Reading a minibinder interface on WDR73, one edit at a time

The surface at issue lies on the Integrator complex assembly factor WDR73, where an N-terminal helix (Val9, Leu12) runs into an exposed β-strand, Gln16 to Asp22. Around these lie Phe332 and Leu333, a second strand near Val76 to Phe81, and many acidic residues, among them Asp5, Asp22, Glu50, Asp73, Asp118 and Asp363. The surface therefore offers greasy patches, open strand backbone and negative charge, all close together.

The target sequence used here is: MDPGDDWLVESLRLYQDFYAFDLSGATRVLEWIDDKGVFVAGYESLKKNEILHLKLPLRLSVKENKGLFPERDFKVRHGGFSDRSIFDLKHVPHTRLLVTSGLPGCYLQVWQVAEDSDVIKAVSTIAVHEKEESLWPRVAVFSTLAPGVLHGARLRSLQVVDLESRKTTYTSDVSDSEELSSLQVLDADTFAFCCASGRLGLVDTRQKWAPLENRSPGPGSGGERWCAEVGSWGQGPGPSIASLGSDGRLCLLDPRDLCHPVSSVQCPVSVPSPDPELLRVTWAPGLKNCLAISGFDGTVQVYDATSWDGTRSQDGTRSQVEPLFTHRGHIFLDGNGMDPAPLVTTHTWHPCRPRTLLSATNDASLHVWDWVDLCAPR

The binder is a 64-residue minibinder, and its starting sequence is: MRRRSLAEFLRRYARLLLLLMRLGPNFEIRFSSTPFNRDDDDDDDYDRDREYYSLHIRRVDRRR

In the starting model, the binder's helix lies over the target's N-terminal helix and Leu333. Its second strand, around Tyr53 to Arg59, pairs backbone to backbone with the target's Gln16 to Asp22 strand. Its first strand and the loop after it reach Asp73, Val76 and Phe81. The structures are models, and every verdict on binding is likewise computed, taken from how a structure prediction model judged the interface; nothing here was measured. Each step below altered the current lead, meaning the best design up to that point.

The first step combined Arg11→Asp + Leu23→Phe, both on the helix. The pair is predicted to be neutral, so the starting design remained the current lead. Arg11 had only grazed the target's Asp334, and Asp11 made no steady contact. Leu23 rested against the target's Val9, and Phe23 did the same. Probably little changed because one site sat at the margin and the other swapped one hydrophobic side chain for another.

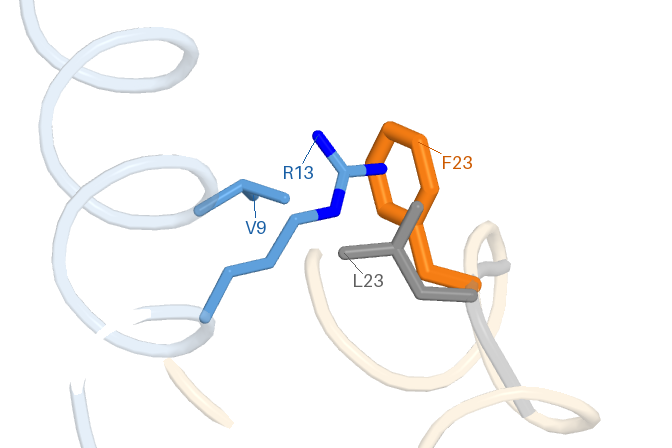
Leu23→Phe on the binder helix, with the old side chain in gray, the new one in orange and the target's Val9 and Arg13 in blue. Here and below, any dashes link polar atoms that lie close in one sampled model; some don't hold up in repeat predictions, and the text doesn't count them.

The second step paired Arg4→Gln, in the N-terminal loop, with Ser54→Asp, on the second strand. It is predicted to bind worse, and neither edit was kept. Arg4 had formed a salt bridge with the target's Asp22 and a hydrogen bond to the backbone of Asp363; Gln4 kept only a hydrogen bond and packing with Asp22. Asp54 still lay against the target's Phe21 and Phe74, as Ser54 had, but now sat near Asp73, a like charge. A likely reason is poorer charge matching with an acidic surface, though the step cannot say which edit mattered more.

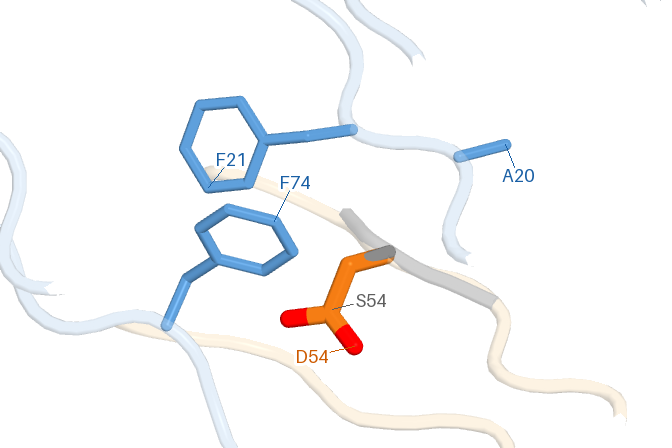
Ser54→Asp on the binder's second strand, beside the target's Ala20, Phe21 and Phe74.

Next came Asp39→Ser + Tyr46→Pro, both in the loop between the binder's strands. This design comes out ahead in the prediction and became the current lead, carrying Ser39 and Pro46 forward. Asp39 had no steady contact, whereas Ser39 hydrogen-bonded to the target's Asp118 through both its backbone and its side chain. Tyr46 had rested on the target's Phe81, and Pro46 gave that contact up. Replacing an acid with a small polar residue near Asp118 may have helped, but the two edits were not separated, so the gain belongs to the pair.

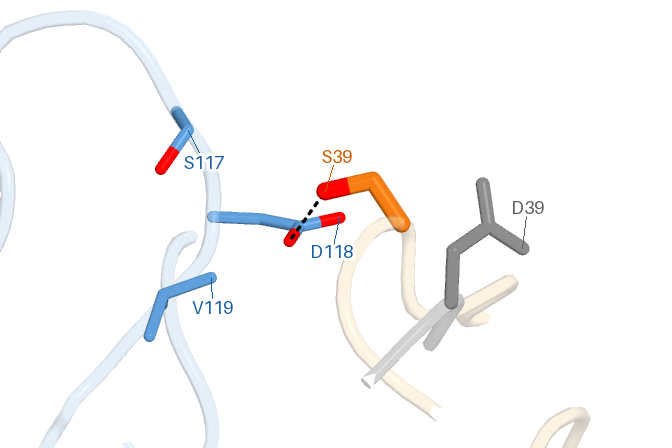
Asp39→Ser in the binder loop, near the target's Ser117, Asp118 and Val119.

The fourth step made three edits: Arg2→Lys, Arg38→Gln and Tyr52→Phe. It is predicted to bind about as well as the current lead, which stayed in place. Lys2 kept the backbone pairing with the target's Ser24 but lost Arg2's salt bridge with Glu44. Gln38 gave up a salt bridge with Glu50 and contact with Phe81, gaining hydrogen bonds to the backbone of Gly79 and Asp118. Phe52 lost Tyr52's hydrogen bond to Glu50 yet held the same packing against the target's Phe21, Leu52 and Val76. That retained aromatic contact may be why the loss of the hydroxyl was tolerated.

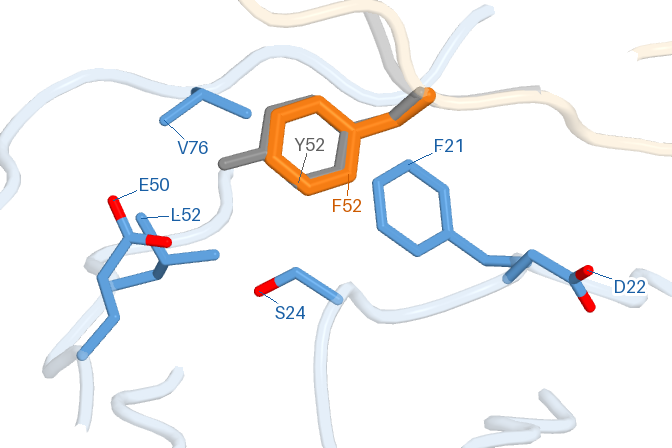
Tyr52→Phe on the binder's second strand, with the target's Phe21, Asp22, Ser24, Glu50, Leu52 and Val76.

Two of those positions were changed again in the fifth step, Arg38→Ser + Tyr52→Asn. This version is predicted to bind worse and was set aside. Ser38 touched only the target's Phe81, without the former salt bridge to Glu50. Asn52 found new hydrogen bonds, to Ser24 and the backbone of Asp22, but kept only Phe21 from the earlier packing, losing Leu52 and Val76. Set beside the previous step, this suggests that the ring at 52 counts for more than its hydroxyl, although Ser38 may share the blame.

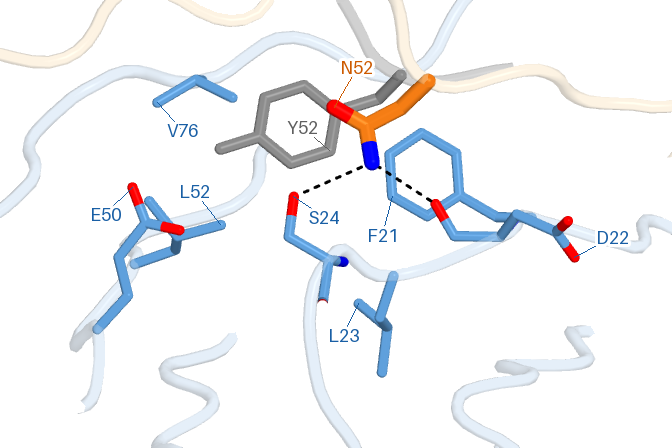
Tyr52→Asn on the binder's second strand, with the target's Phe21, Asp22, Leu23, Ser24, Glu50, Leu52 and Val76.

The sixth step brought in two aromatic residues, Arg12→Trp on the helix and His56→Tyr on the second strand. It comes out behind in the prediction, so the current lead was unchanged. Arg12 had made salt bridges with the target's Asp22 and Asp363. Trp12 instead lay against Leu333 and hydrogen-bonded to its backbone. Tyr56 kept a hydrogen bond to Asp17 and packing on Tyr19, but lost the hydrogen bond to Tyr19. The plainest inference is that an uncharged Trp could not replace Arg between two acids, with the part played by Tyr56 left open.

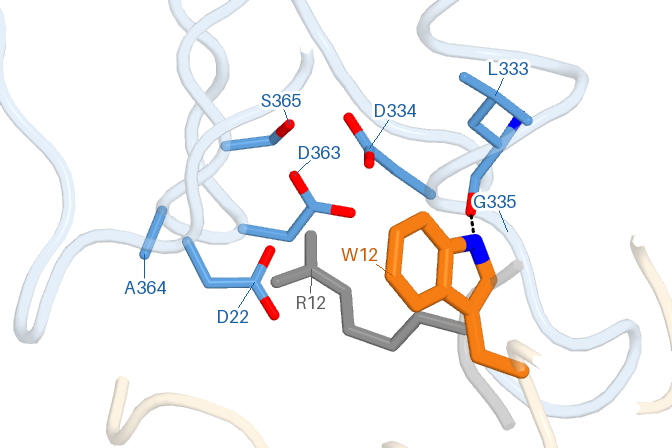
Arg12→Trp on the binder helix, near the target's Asp22, Leu333, Asp334, Gly335, Asp363, Ala364 and Ser365.

The seventh step tried Leu19→Phe on the helix with Arg38→Phe in the loop. Together they are predicted to be neutral, and neither was adopted. Phe19 stayed against the target's Met1 and Leu8, trading Val9 for Asp5. Phe38 lost the salt bridge with Glu50 but spread over Glu50, Leu52, Gly79, Gly80 and Phe81. Wider hydrophobic contact may have made up for the missing charge pair.

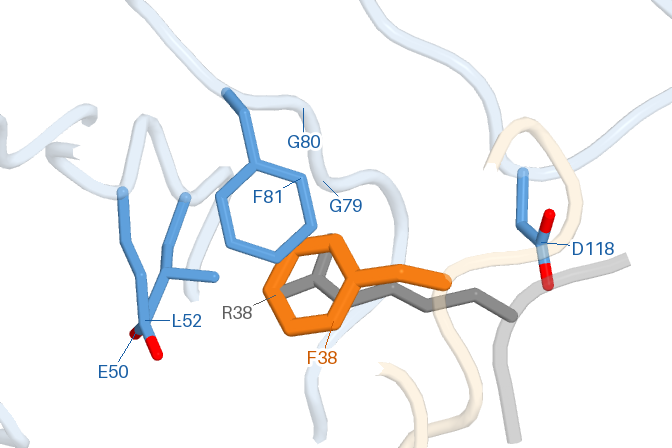
Arg38→Phe in the binder loop, with the target's Glu50, Leu52, Gly79, Gly80, Phe81 and Asp118.

In the eighth step, Arg22→Lys on the helix joined Arg59→Asn near the end of the second strand. The prediction shows no real change, and the current lead stood. Arg22 had only brushed the target's Met1, and Lys22 made no steady contact. Asn59 lost the side-chain hydrogen bonds that Arg59 made around the target's Tyr15 and Gln16, but kept the backbone pairing with Gln16. That surviving strand pairing may explain the tolerance.

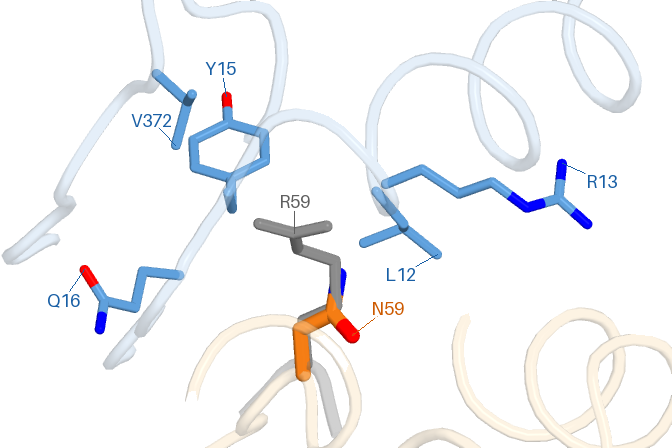
Arg59→Asn on the binder's second strand, with the target's Leu12, Arg13, Tyr15, Gln16 and Val372.

The ninth step replaced two aromatic residues: Tyr13→Ile on the helix and Phe36→Asn on the first strand. The pair is predicted to be strongly deleterious, and the current lead was kept. Tyr13 had covered the target's Ala20 and Leu333, while Ile13 made no steady contact. Phe36 had sat against Val76, His78, Gly79 and Asp118; Asn36 merely skimmed Glu50 and Val76. New salt bridges from the binder's Arg4 to Asp334 and Asp363 did not offset this. Losing two aromatic contacts at once is the likely cause, though their shares are unknown.

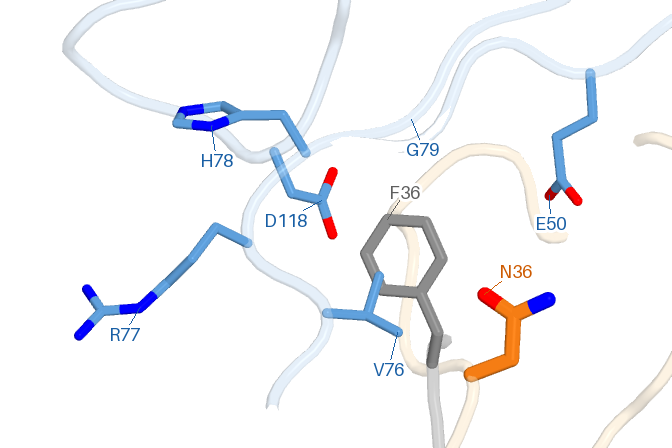
Phe36→Asn on the binder's first strand, with the target's Glu50, Val76, Arg77, His78, Gly79 and Asp118.

Position 13 returned in the tenth step, as Tyr13→Phe + Ile57→Leu. This combination is predicted to be neutral and was not carried forward. Phe13 still covered Ala20 and Leu333 and also reached Asp334. Leu57 kept the backbone pairing with the target's Phe18 and added side-chain contact with it. With the ring in place, the hydroxyl at 13 appears dispensable.

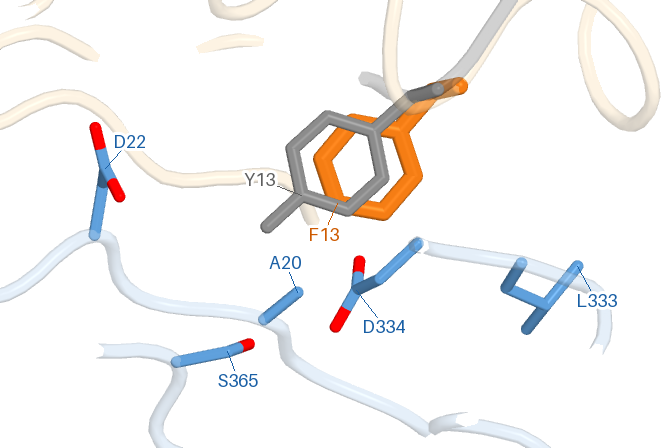
Tyr13→Phe on the binder helix, with the target's Ala20, Asp22, Leu333, Asp334 and Ser365.

The eleventh step changed two neighbors on the helix, Leu19→Tyr + Leu20→Tyr. The result is predicted to bind better, and with both tyrosines it became the current lead. Tyr19 kept the target's Met1 and Val9, added Leu12 and Phe332, and hydrogen-bonded to Asp5. Leu20 had only grazed Leu12; Tyr20 packed against it and hydrogen-bonded to its backbone. Tyrosine probably suits this site because it offers both a ring for greasy neighbors and a hydroxyl for polar ones. Phe19 had been neutral earlier, which fits that idea, but it was tested alongside a different edit, and here the two tyrosines share the credit.

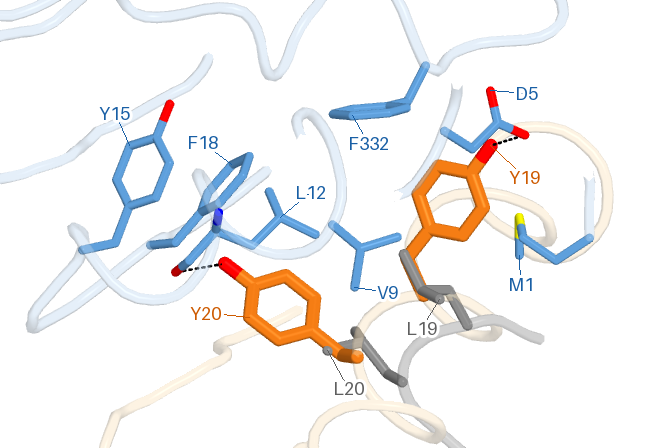
Leu19→Tyr and Leu20→Tyr on the binder helix, with the target's Met1, Asp5, Val9, Leu12, Tyr15, Phe18 and Phe332.

Three edits made up the twelfth step: Arg2→Lys, Arg30→Tyr and Ile57→Val. Compared with the new lead, the design is predicted to bind about equally well, so nothing was kept. Lys2 retained the salt bridge with the target's Glu44 and the backbone pairing with Ser24. Tyr30 exchanged Arg30's salt bridge with Asp73 for a hydrogen bond, and gained contact with Phe69. Val57 kept the backbone pairing with Phe18. Most of the important contacts had a substitute, which may be why the balance held.

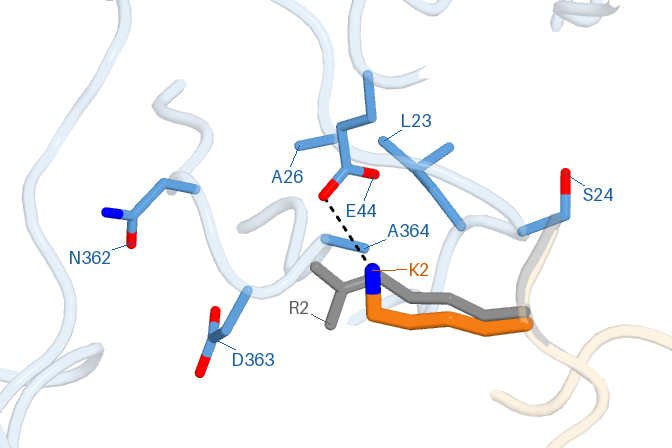
Arg2→Lys in the binder's N-terminal loop, with the target's Leu23, Ser24, Ala26, Glu44, Asn362, Asp363 and Ala364.

The thirteenth step, Arg22→Asn + Arg59→Gln, revisited two arginines. It is predicted to bind worse, and the current lead remained. Gln59 kept nearly all of Arg59's contacts with the target's Arg13 and Gln16, so that site offers little explanation. Asn22 lost contact with Met1, but so had Lys22 in a neutral step. One possible difference is that lysine keeps a positive charge near the acidic N-terminus and asparagine does not; the contacts alone do not settle it.

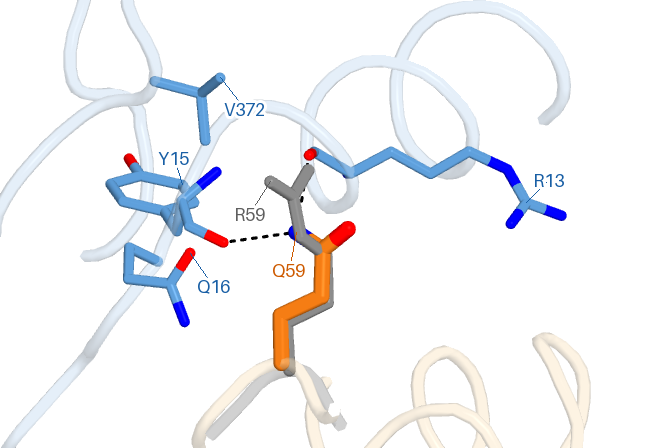
Arg59→Gln on the binder's second strand, with the target's Arg13, Tyr15, Gln16 and Val372.

The fourteenth step joined Arg38→His and Asp41→Leu, in the loop, with Ile57→Val on the second strand. This trio comes out ahead in the prediction and became the current lead, with all three edits carried forward. His38 replaced the salt bridge to the target's Glu50 with a hydrogen bond while still packing against Glu50, Gly79 and Phe81. Asp41 had touched nothing steadily, whereas Leu41 lay on Phe81. Val57 kept its backbone pairing with Phe18, as before. The new hydrophobic contact at 41 is a plausible source of the gain, but no variant isolated it.

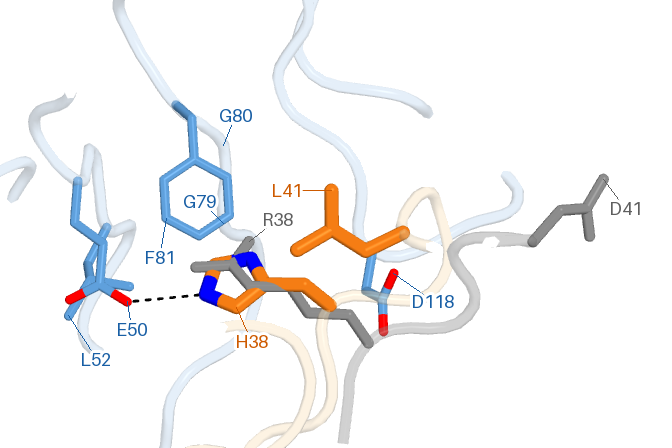
Arg38→His and Asp41→Leu in the binder loop, with the target's Glu50, Leu52, Gly79, Gly80, Phe81 and Asp118.

The fifteenth step tested Ala14→Ser and Leu23→His on the helix with His38→Asn in the loop. It is predicted to bind worse and was dropped. Position 14 had no steady contact before or after. Leu23 had packed against the target's Val9, Leu12 and Arg13, and His23 lost all three. Asn38 kept Phe81 but no longer met Glu50 or Gly79. Putting a polar side chain in a greasy spot at 23 is a likely contributor, alongside the thinner contact at 38.

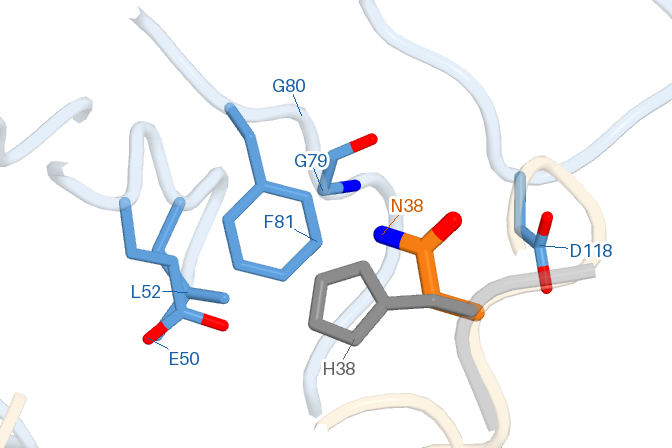
His38→Asn in the binder loop, with the target's Glu50, Leu52, Gly79, Gly80, Phe81 and Asp118.

The sixteenth step made three edits, Tyr20→Met, Leu55→Lys and Arg58→Glu. The outcome is predicted to be far worse, and the current lead was retained. Before the change, Tyr20 packed against the target's Leu12, Leu55 met Ala20 as well as pairing with its backbone, and Arg58 lay on Arg59 despite the like charge. The model could not place the altered binder reliably, so there are no new contacts to compare, and the cause cannot be assigned to any one edit.

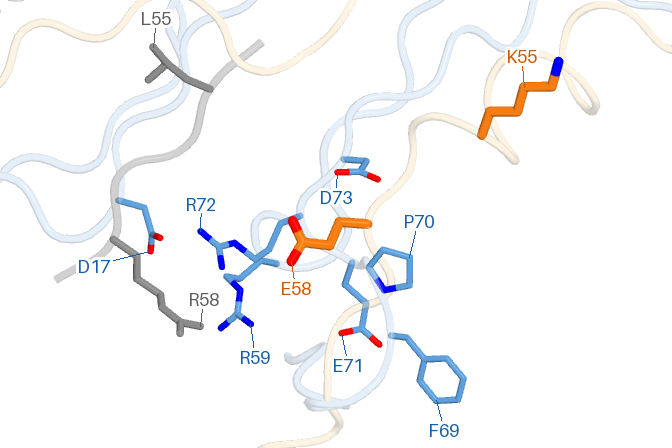
Leu55→Lys and Arg58→Glu laid onto the earlier design's pose, with the target's Asp17, Arg59, Phe69, Pro70, Glu71, Arg72 and Asp73.

The best design overall is therefore the one reached at the fourteenth step. It differs from the start by Leu19→Tyr, Leu20→Tyr, Arg38→His, Asp39→Ser, Asp41→Leu, Tyr46→Pro and Ile57→Val, and it is predicted to bind far better than the starting design. Its sequence is: MRRRSLAEFLRRYARLLLYYMRLGPNFEIRFSSTPFNHSDLDDDDPDRDREYYSLHVRRVDRRR

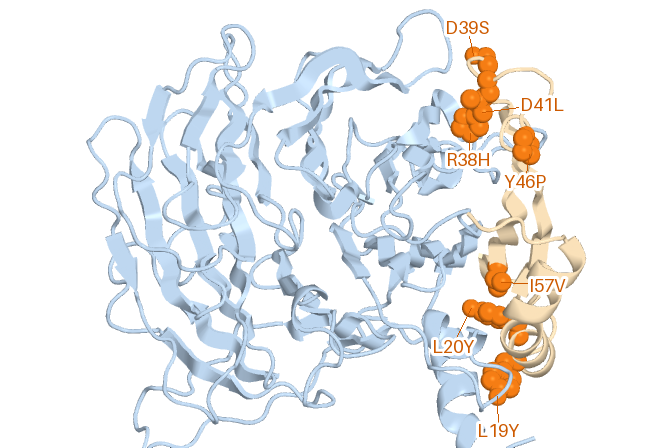
The whole final complex, with the target in pale blue, the binder in pale orange and the side chains that differ from the start shown as orange spheres.

What does this target want from a binder? Over its N-terminal helix and Phe332, the predictions favor tyrosines at 19 and 20, as a pair, and a hydrophobic residue at 23; histidine there appeared in a losing combination. Aromatic rings are favored at 13, 36 and 52. Phenylalanine was tolerated at 13 and 52, while edits removing the rings always came in designs predicted to be worse. Near the acids, arginine is the safer choice at 4 and 12, and a positive charge may help at 22.

In the loop facing Glu50 and Phe81, position 38 accepted several side chains that kept broad contact or found new hydrogen bonds, but serine and asparagine appeared only in losing combinations. Serine at 39 and leucine at 41 are favored within their winning sets. Along the second strand, the backbone pairing with Gln16 to Asp22 is worth preserving: valine or leucine served at 57, and 59 tolerated asparagine. The predictions advise against adding acid at 54 near Asp73, and against repeating the combined changes at 20, 55 and 58, though which of those did the harm remains unknown.